Q: What chemical problem does this site on the sialic acid O-acetyltransferase of the NeuD family, from Bacteroidales, pose for a binder?

A: The site is mostly loops, with aromatic and aliphatic side chains among charged groups and exposed backbone. A binder has to cover oily surface while making up for the water it strips from polar atoms. All structures and outcomes here are computed, not measured.

Q: The target's sequence is: MKEKVVIIGGKGTAVVIAEQIYDAQIRFGKEIEVIGFAFDDPAFLGGINGWPVLCGTKEAYEKFKDDADIKFVFAMYRSDLLKERIQLRDNLNIPKERYLSFIHPTAYVAKSVRMGQANIVLANCSINCNAVLGDFNTMNTNSSIGHDTVIGNNNFIAAHTCIGSGLKIGNGNFTGLNCSLRNLIRIGDYNLIGMASNVVKDVECGKTLVGNPAHELHK

The starting minibinder, with 69 residues, is: SFEERYRALKELFERLLALYIELMNKLQDDDDDEEAMAAARIVMEMLIAVDDEIEEMEEEAEEGEEGRR

Predicted complex (target, then binder):
């Protein structure tokens, strides 16, 4: 069954996801095709990287719900607005099973890995044995998860992030580019881990960390 | 004055944090922007320094209050 994909978004990672799905189709023969974007900015009505803008974000589900081959990707990310963007997604009232689950063919996913729904795993990522992921996680290009790590829901893992082994990571966390998370630490919910941070200690919830070793900012 | 300096540092912290977040979001959209990457590193170092100074001032104020007991 060929999956037809509508990307909700239009900038940055949304375009990366669209082009990697295209690569999976063209280079690897996957039965999947991006048909366009749902995006609200009128400056983009002419299209995005050769794909049409099909409708606004709020009209996407109603426009396409009756075509069972259509799957959605919610790709509107901000490091400082994660809760708001999760709420924005939920307000679209798209059933969870209508969101695309996607693993680029160049990614390694060990046979023992367990994953929920609507995870996006981009090119050259690795997920090692016995890892567990919940729902709605995004692993951007060339990021990795060590063995036996457990990750909750709604986490954004930016490109080149190295997550070690045996971690327990909660929900709604955002890493910047090229972060390192040490083996066996616990990370709670809704933390922002700044670019190139090396996190070596447990992190509670709602924290902002920067630097190497990572420094918790005390706002 | 202590109070004026403290307020200035808190305001600077807020502005630096906002700038850092915007640079992170920009780099998320375009990860080969070398100018934004260099700026993010500088702003991060400033954030840590300002945050440390604020904590030092808060600790100093707490010690002064204890000394009056």
């Amino acid at each position: 069954m060929k999956e037809k994909v509508v990307i909700i978004g239009g900038k940055g990672t949304a375009v990366v996801i669209a082009e990697q799905i295209y690569d999976a189709q063209i280079r690897f023969g996957k039965e999947i095709e991006v048909i366009g974007f749902a995006f609200d900015d009128p400056a983009f009505l002419g299209g995005i990287n050769g794909w049409p803008v099909l409708c606004g974000t709020k009209e996407a589900y109603e426009k396409f719900k009756d075509d069972a081959d259509i799957k959605f990707v919610f790709a509107m990310y901000r490091s400082d607005l994660l809760k708001e963007r999760i709420q924005l997604r939920d307000n679209l009232n798209i059933p969870k099973e209508r969101y695309l689950s996607f693993i680029h063919p160049t990614a390694y996913v060990a046979k023992s890995v367990r994953m929920g729904q609507a995870n996006i795993v981009l090119a050259n990522c690795s997920i090692n044995c016995n890892a567990v992921l919940g729902d709605f996680n995004t692993m951007n290009t060339n990021s990795s998860i060590g063995h036996d790590t457990v990750i909750g829901n709604n986490n954004f893992i930016a490109a080149h992030t190295c997550i070690g082994s045996g971690l327990k990571i909660g929900n709604g966390n955002f890493t910047g580019l090229n972060c390192s998370l040490r083996n066996l630490i616990r990370i709670g919910d809704y933390n922002l881990i700044g670019m190139a941070s090396n996190v070596v200690k447990d992190v509670e919830c709602g924290k902002t960390l920067v630097g190497n070793p990572a420094h918790e900012l005390h706002k | 004055s202590f109070e004026e300096r403290y307020r200035a540092l808190k305001e600077l912290f807020e502005r630096l944090l906002a700038l850092y977040i915007e640079l992170m979001n920009k780099l998320q959209d375009d990860d080969d922007d070398e100018e934004a990457m260099a700026a993010a590193r500088i702003v991060m170092e400033m954030l840590i320094a300002v945050d440390d100074e604020i904590e030092e001032m808060e600790e100093e104020a707490e010690e002064g209050e204890e000394g009056r007991r």

The first trial puts valine in place of Leu47 and aspartate in place of Glu55, in binder helix 2. The leucine lies against target Leu217, and the glutamate touches and hydrogen-bonds to target His218. What happens?

A: Predicted binding is essentially unchanged, so the start remains the running best. Val47 still meets target Leu217, and Asp55 keeps the hydrogen bond without the packing. Binder Ile54 and Glu58 now reach target His218, perhaps offsetting contacts lost elsewhere.

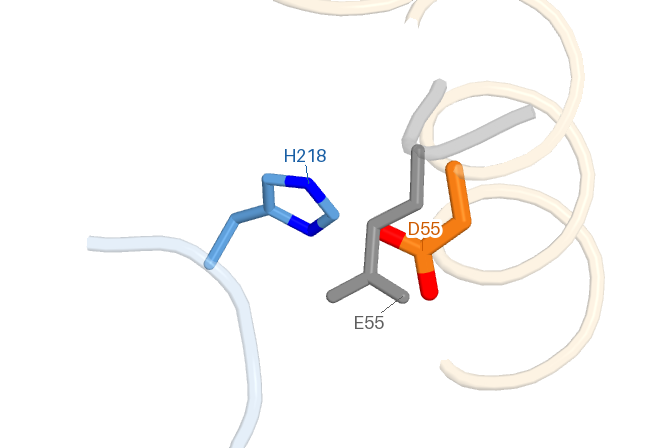
Aspartate in place of Glu55 beside target His218, with the old side chain gray, the new one orange and the target blue. Throughout, dashed lines are the polar contacts of just the one model drawn; the description keeps to bonds found in a majority of the models.

Q: What about serine in place of Glu14, which has no steady contact from helix 1, with asparagine in place of Leu47, next to target Leu217?

A: The pair ranks worse and is dropped. No reliable bound arrangement emerges. A polar amide may suit the target's leucine poorly, but neither mutation is tested alone.

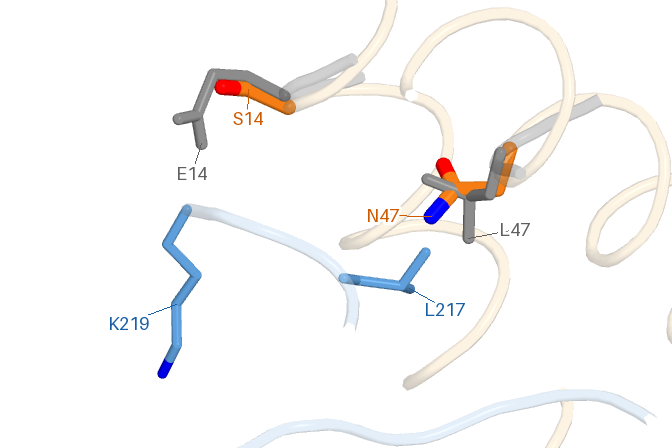
Asparagine in place of Leu47 and serine in place of Glu14, with target Leu217 and Lys219.

Q: Binder Met37, in helix 2, rests on target Met195. How does lysine in its place fare?

A: It comes out ahead in the prediction and becomes the running best. Lys37 has no steady target contact in this model, so the contacts do not explain the gain.

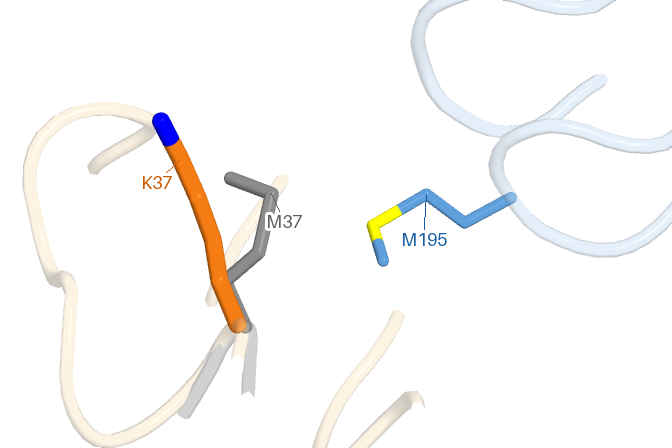
Lysine in place of Met37, with target Met195.

Q: And glutamine in place of Glu55, the binder residue that touches and hydrogen-bonds to target His218?

A: It ranks about level and is not kept. Gln55 preserves both interactions, and binder Phe13 also reaches that histidine. The negative charge seems dispensable.

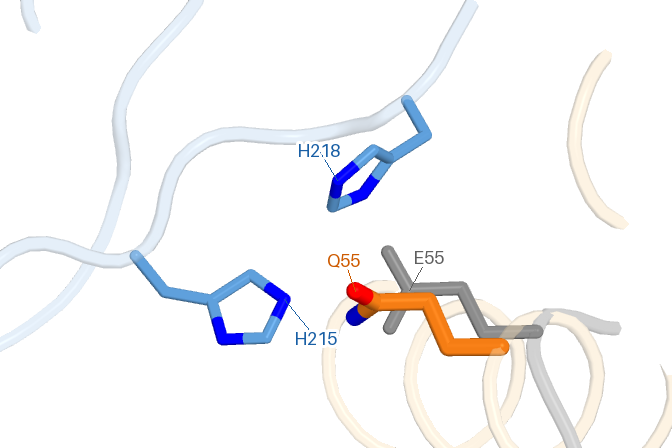
Glutamine in place of Glu55, with target His215 and His218.

Q: In the running best, binder Glu14 just grazes target Lys219. What does aspartate in its place do?

A: Predicted binding stays about the same, so glutamate remains. Asp14 forms a salt bridge with the lysine, but such a pairing may barely repay the cost of displacing water.

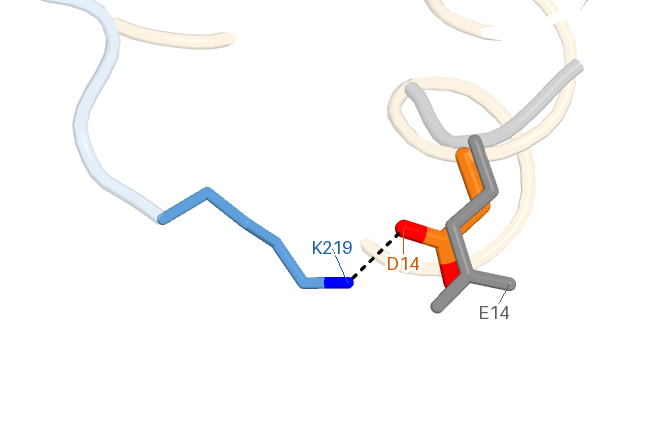
Aspartate in place of Glu14, with target Lys219.

Q: In helix 1, binder Ile21 touches target Asp80 and Leu192, and binder Gln28 touches target Phe174. What comes of tyrosine in place of Ile21 with histidine in place of Gln28?

A: The design scores below the running best and is set aside. Tyr21 keeps the old contacts and hydrogen-bonds to target Thr208. His28 meets target Phe156 and Phe174 and hydrogen-bonds to target Thr13, whose backbone also bonds to binder Asp29. Burying polar groups may cost more than these bonds return, though neither mutation can be singled out.

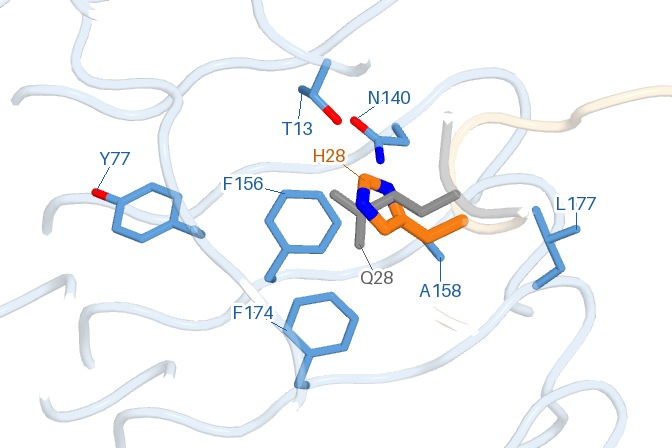
Histidine in place of Gln28, with target residues including Thr13, Phe156 and Phe174.

Q: How about aspartate in place of Glu58, a helix 2 residue without a lasting target contact?

A: The ranking hardly moves, and the mutation is left out. Asp58 also stays clear of the target and carries the same charge.

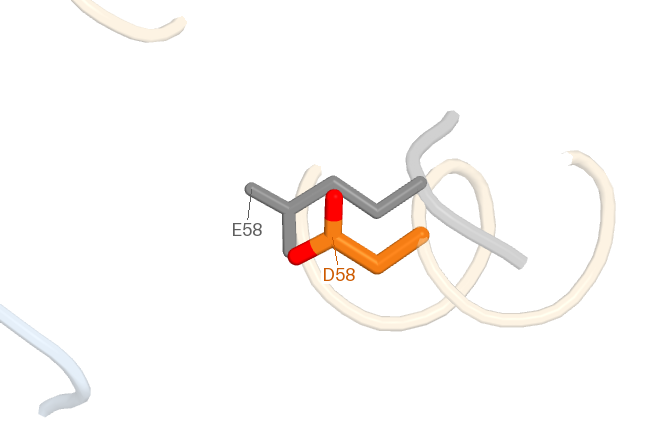
Aspartate in place of Glu58, with no target residue near enough to draw.

Q: Binder Leu27, in helix 1, sits against target Met195. What follows from tyrosine in its place?

A: It is predicted to weaken binding, so leucine stays. The model cannot place this binder with confidence. The larger, rigid ring may not fit where leucine does.

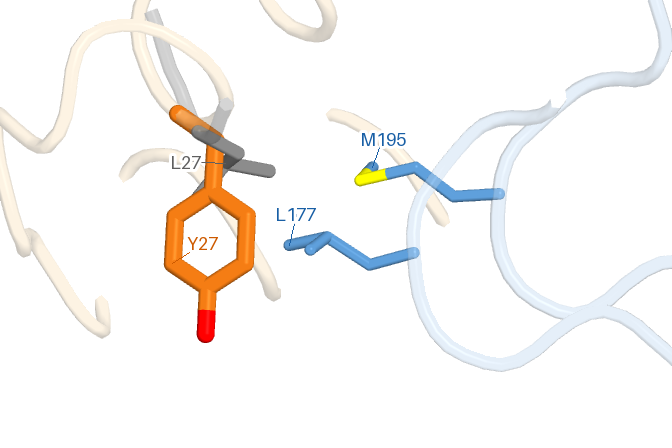
Tyrosine in place of Leu27, with target Leu177 and Met195.

Q: What about leucine in place of Gln28, the helix 1 residue against target Phe174?

A: Predicted binding is improved, making this the running best. Leu28 keeps that contact and adds target Tyr77, Arg78 and Phe156. A branched hydrocarbon plausibly suits this aromatic cluster better than an amide does. The gain comes even though binder Glu22 loses its salt bridge to target Arg78, along with its unfavorable closeness to target Asp80.

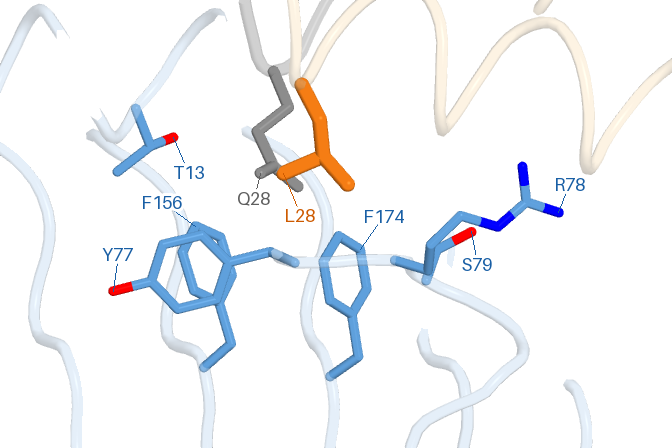
Leucine in place of Gln28, with target residues including Tyr77, Arg78, Phe156 and Phe174.

Q: The next trial has methionine in place of Leu28, in that cluster, and glutamine in place of Leu17, which brushes target Thr208 and Leu217 from helix 1. How does it rank?

A: It comes out far behind in the prediction, and both leucines stay. Met28 still meets the aromatic rings but loses target Arg78, while Gln17 only skims target Thr208. Leucine's shape may matter at 28, or a polar residue at 17 may disturb nonpolar packing. The trial cannot separate these possibilities.

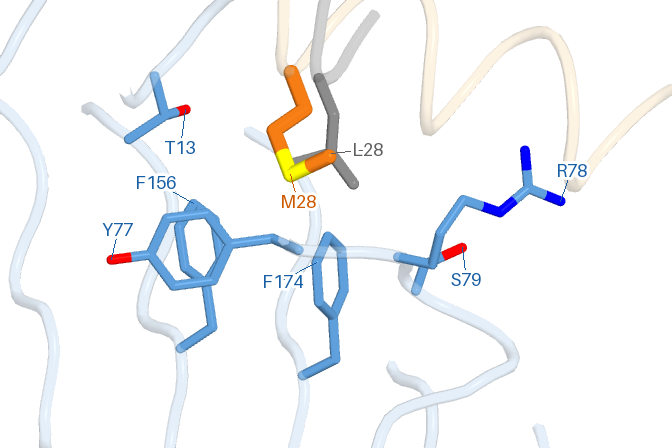
Methionine in place of Leu28, with target residues including Thr13, Tyr77, Phe156 and Phe174.

Q: Binder Met24, in helix 1, covers target Phe174, Gly194 and Met195. What does glutamate in its place do?

A: It scores about level with the running best and is not adopted. Glu24 packs only against target Met195 but hydrogen-bonds to its backbone, and binder Leu27 reaches target Leu177. These gains may balance the lost packing.

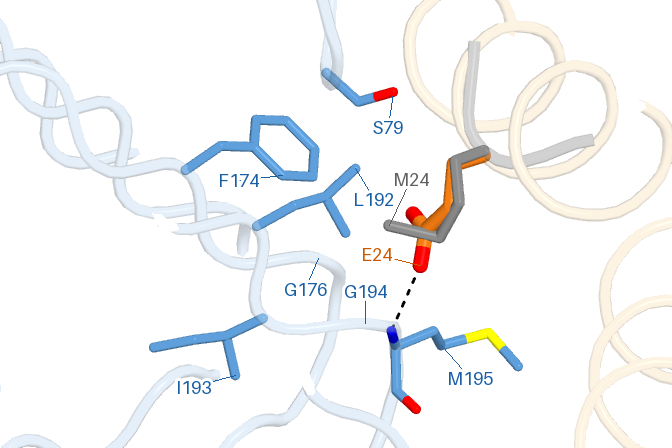
Glutamate in place of Met24, with target residues including Phe174, Gly194 and Met195.

Q: And glycine in place of Ser1, at the binder's tip, where there is no steady target contact?

A: Predicted binding is effectively unchanged, and serine stays. Glycine does not engage the target either.

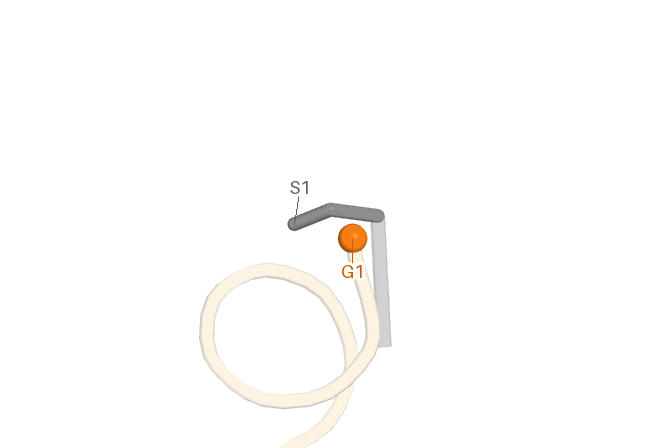
Glycine in place of Ser1, with no target residue close enough to show.

Q: Binder Asp31, in a loop, touches target Leu177, and binder Met44, in helix 2, touches target Val210 and Gly211. What about glutamate in place of Asp31 with threonine in place of Met44?

A: Together they rank better, and both are carried forward. Glu31 keeps target Leu177, and Thr44 keeps only target Val210. Binder Leu28 gains target Ser79, while binder Met24 loses target Phe174. A smaller residue at 44 or a longer one at 31 might let the binder settle differently, but neither earns the credit alone.

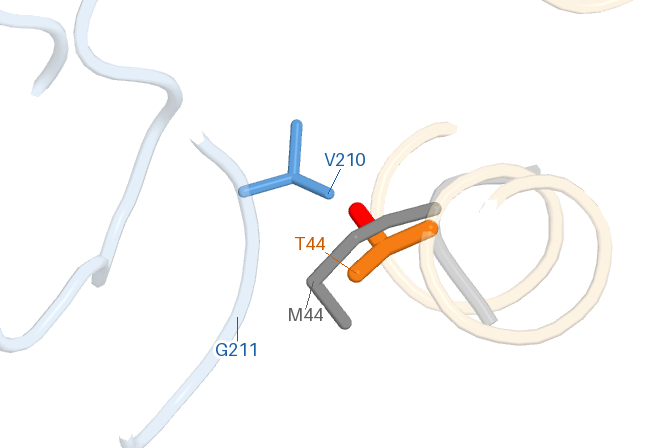
Threonine in place of Met44, with target Val210 and Gly211.

Q: Binder Ala40, in helix 2, scarcely reaches target Met195. What happens with asparagine in its place?

A: Predicted binding is reduced, so alanine stays. Asn40 does press against that methionine, but binder Leu28 loses target Ser79 and a backbone hydrogen bond to target Thr13. The larger polar group may nudge the binder out of position.

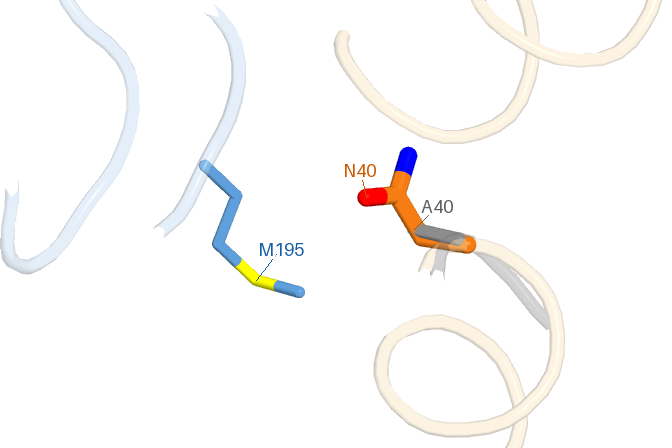
Asparagine in place of Ala40, with target Met195.

Q: In helix 1, binder Tyr20 lies on target Gly194 and Val210 and hydrogen-bonds to the backbone of target Met195. Binder Met24 touches target Gly194 and Met195. What about phenylalanine in place of Tyr20 with glutamate in place of Met24?

A: The pair ranks about the same and is not kept. Phe20 retains the packing but lacks the hydroxyl for the hydrogen bond. Glu24 keeps methionine's contacts and bonds to the backbone of target Met195, possibly compensating.

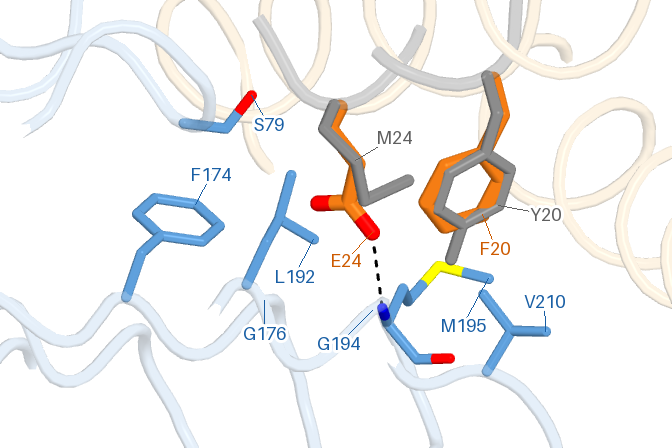
Glutamate in place of Met24 and phenylalanine in place of Tyr20, with target residues including Gly194, Met195 and Val210.

Q: What of glutamate in place of Asp52, which lightly touches target His215 from helix 2?

A: The prediction shows no clear change, so aspartate remains. The longer Glu52 rests against the histidine, apparently adding little.

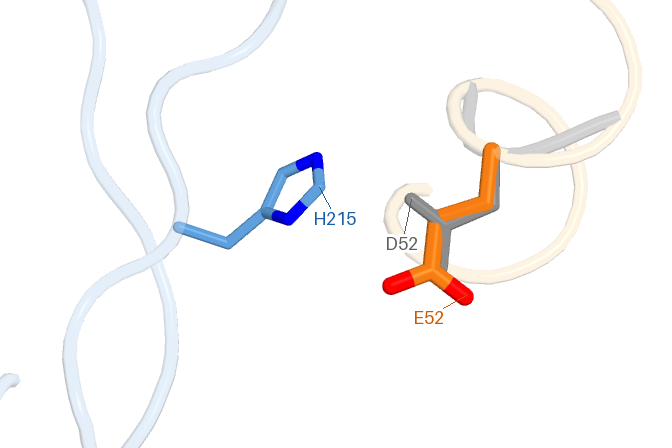
Glutamate in place of Asp52, with target His215.

Q: Which design is best overall?

A: It has lysine in place of Met37, leucine in place of Gln28, glutamate in place of Asp31 and threonine in place of Met44. It ranks far better than the start, with a confidently predicted interface.

Its sequence is: SFEERYRALKELFERLLALYIELMNKLLDDEDDEEAKAAARIVTEMLIAVDDEIEEMEEEAEEGEEGRR

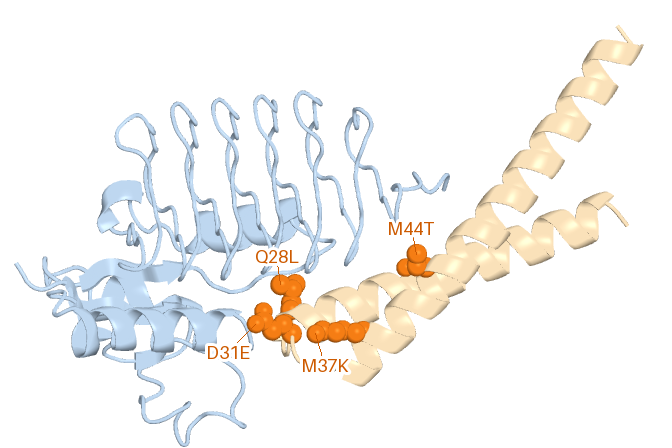
The final complex, with the target pale blue, the binder pale orange and side chains that differ from the start as orange spheres.

Q: So what does this target want from a binder?

A: On helix 1, the predictions favor leucine at 28, against target Tyr77, Phe156 and Phe174. The best design also has an aromatic ring at 20 over target Gly194 and Val210, and a hydrogen bond to the backbone of target Met195, which position 20 or 24 can apparently supply. Helix 2 offers threonine at 44 to target Val210, favored together with loop Glu31, and an aliphatic residue at 47 to target Leu217. Lysine is preferred to methionine at 37, for unclear reasons.

Binder Asn25 hydrogen-bonds to target Ser79 and Asp80, binder Asp51 bonds to target His215 and His218, and binder Phe13 and Ile48 add packing, though no trial tests them.

The predictions disfavor tyrosine at 27 and asparagine at 40, both beside target Met195. Paired trials also caution against polar residues at 17 or 47, methionine at 28, and tyrosine at 21 with histidine at 28. An extra salt bridge or hydrogen bond does not by itself ensure stronger predicted binding.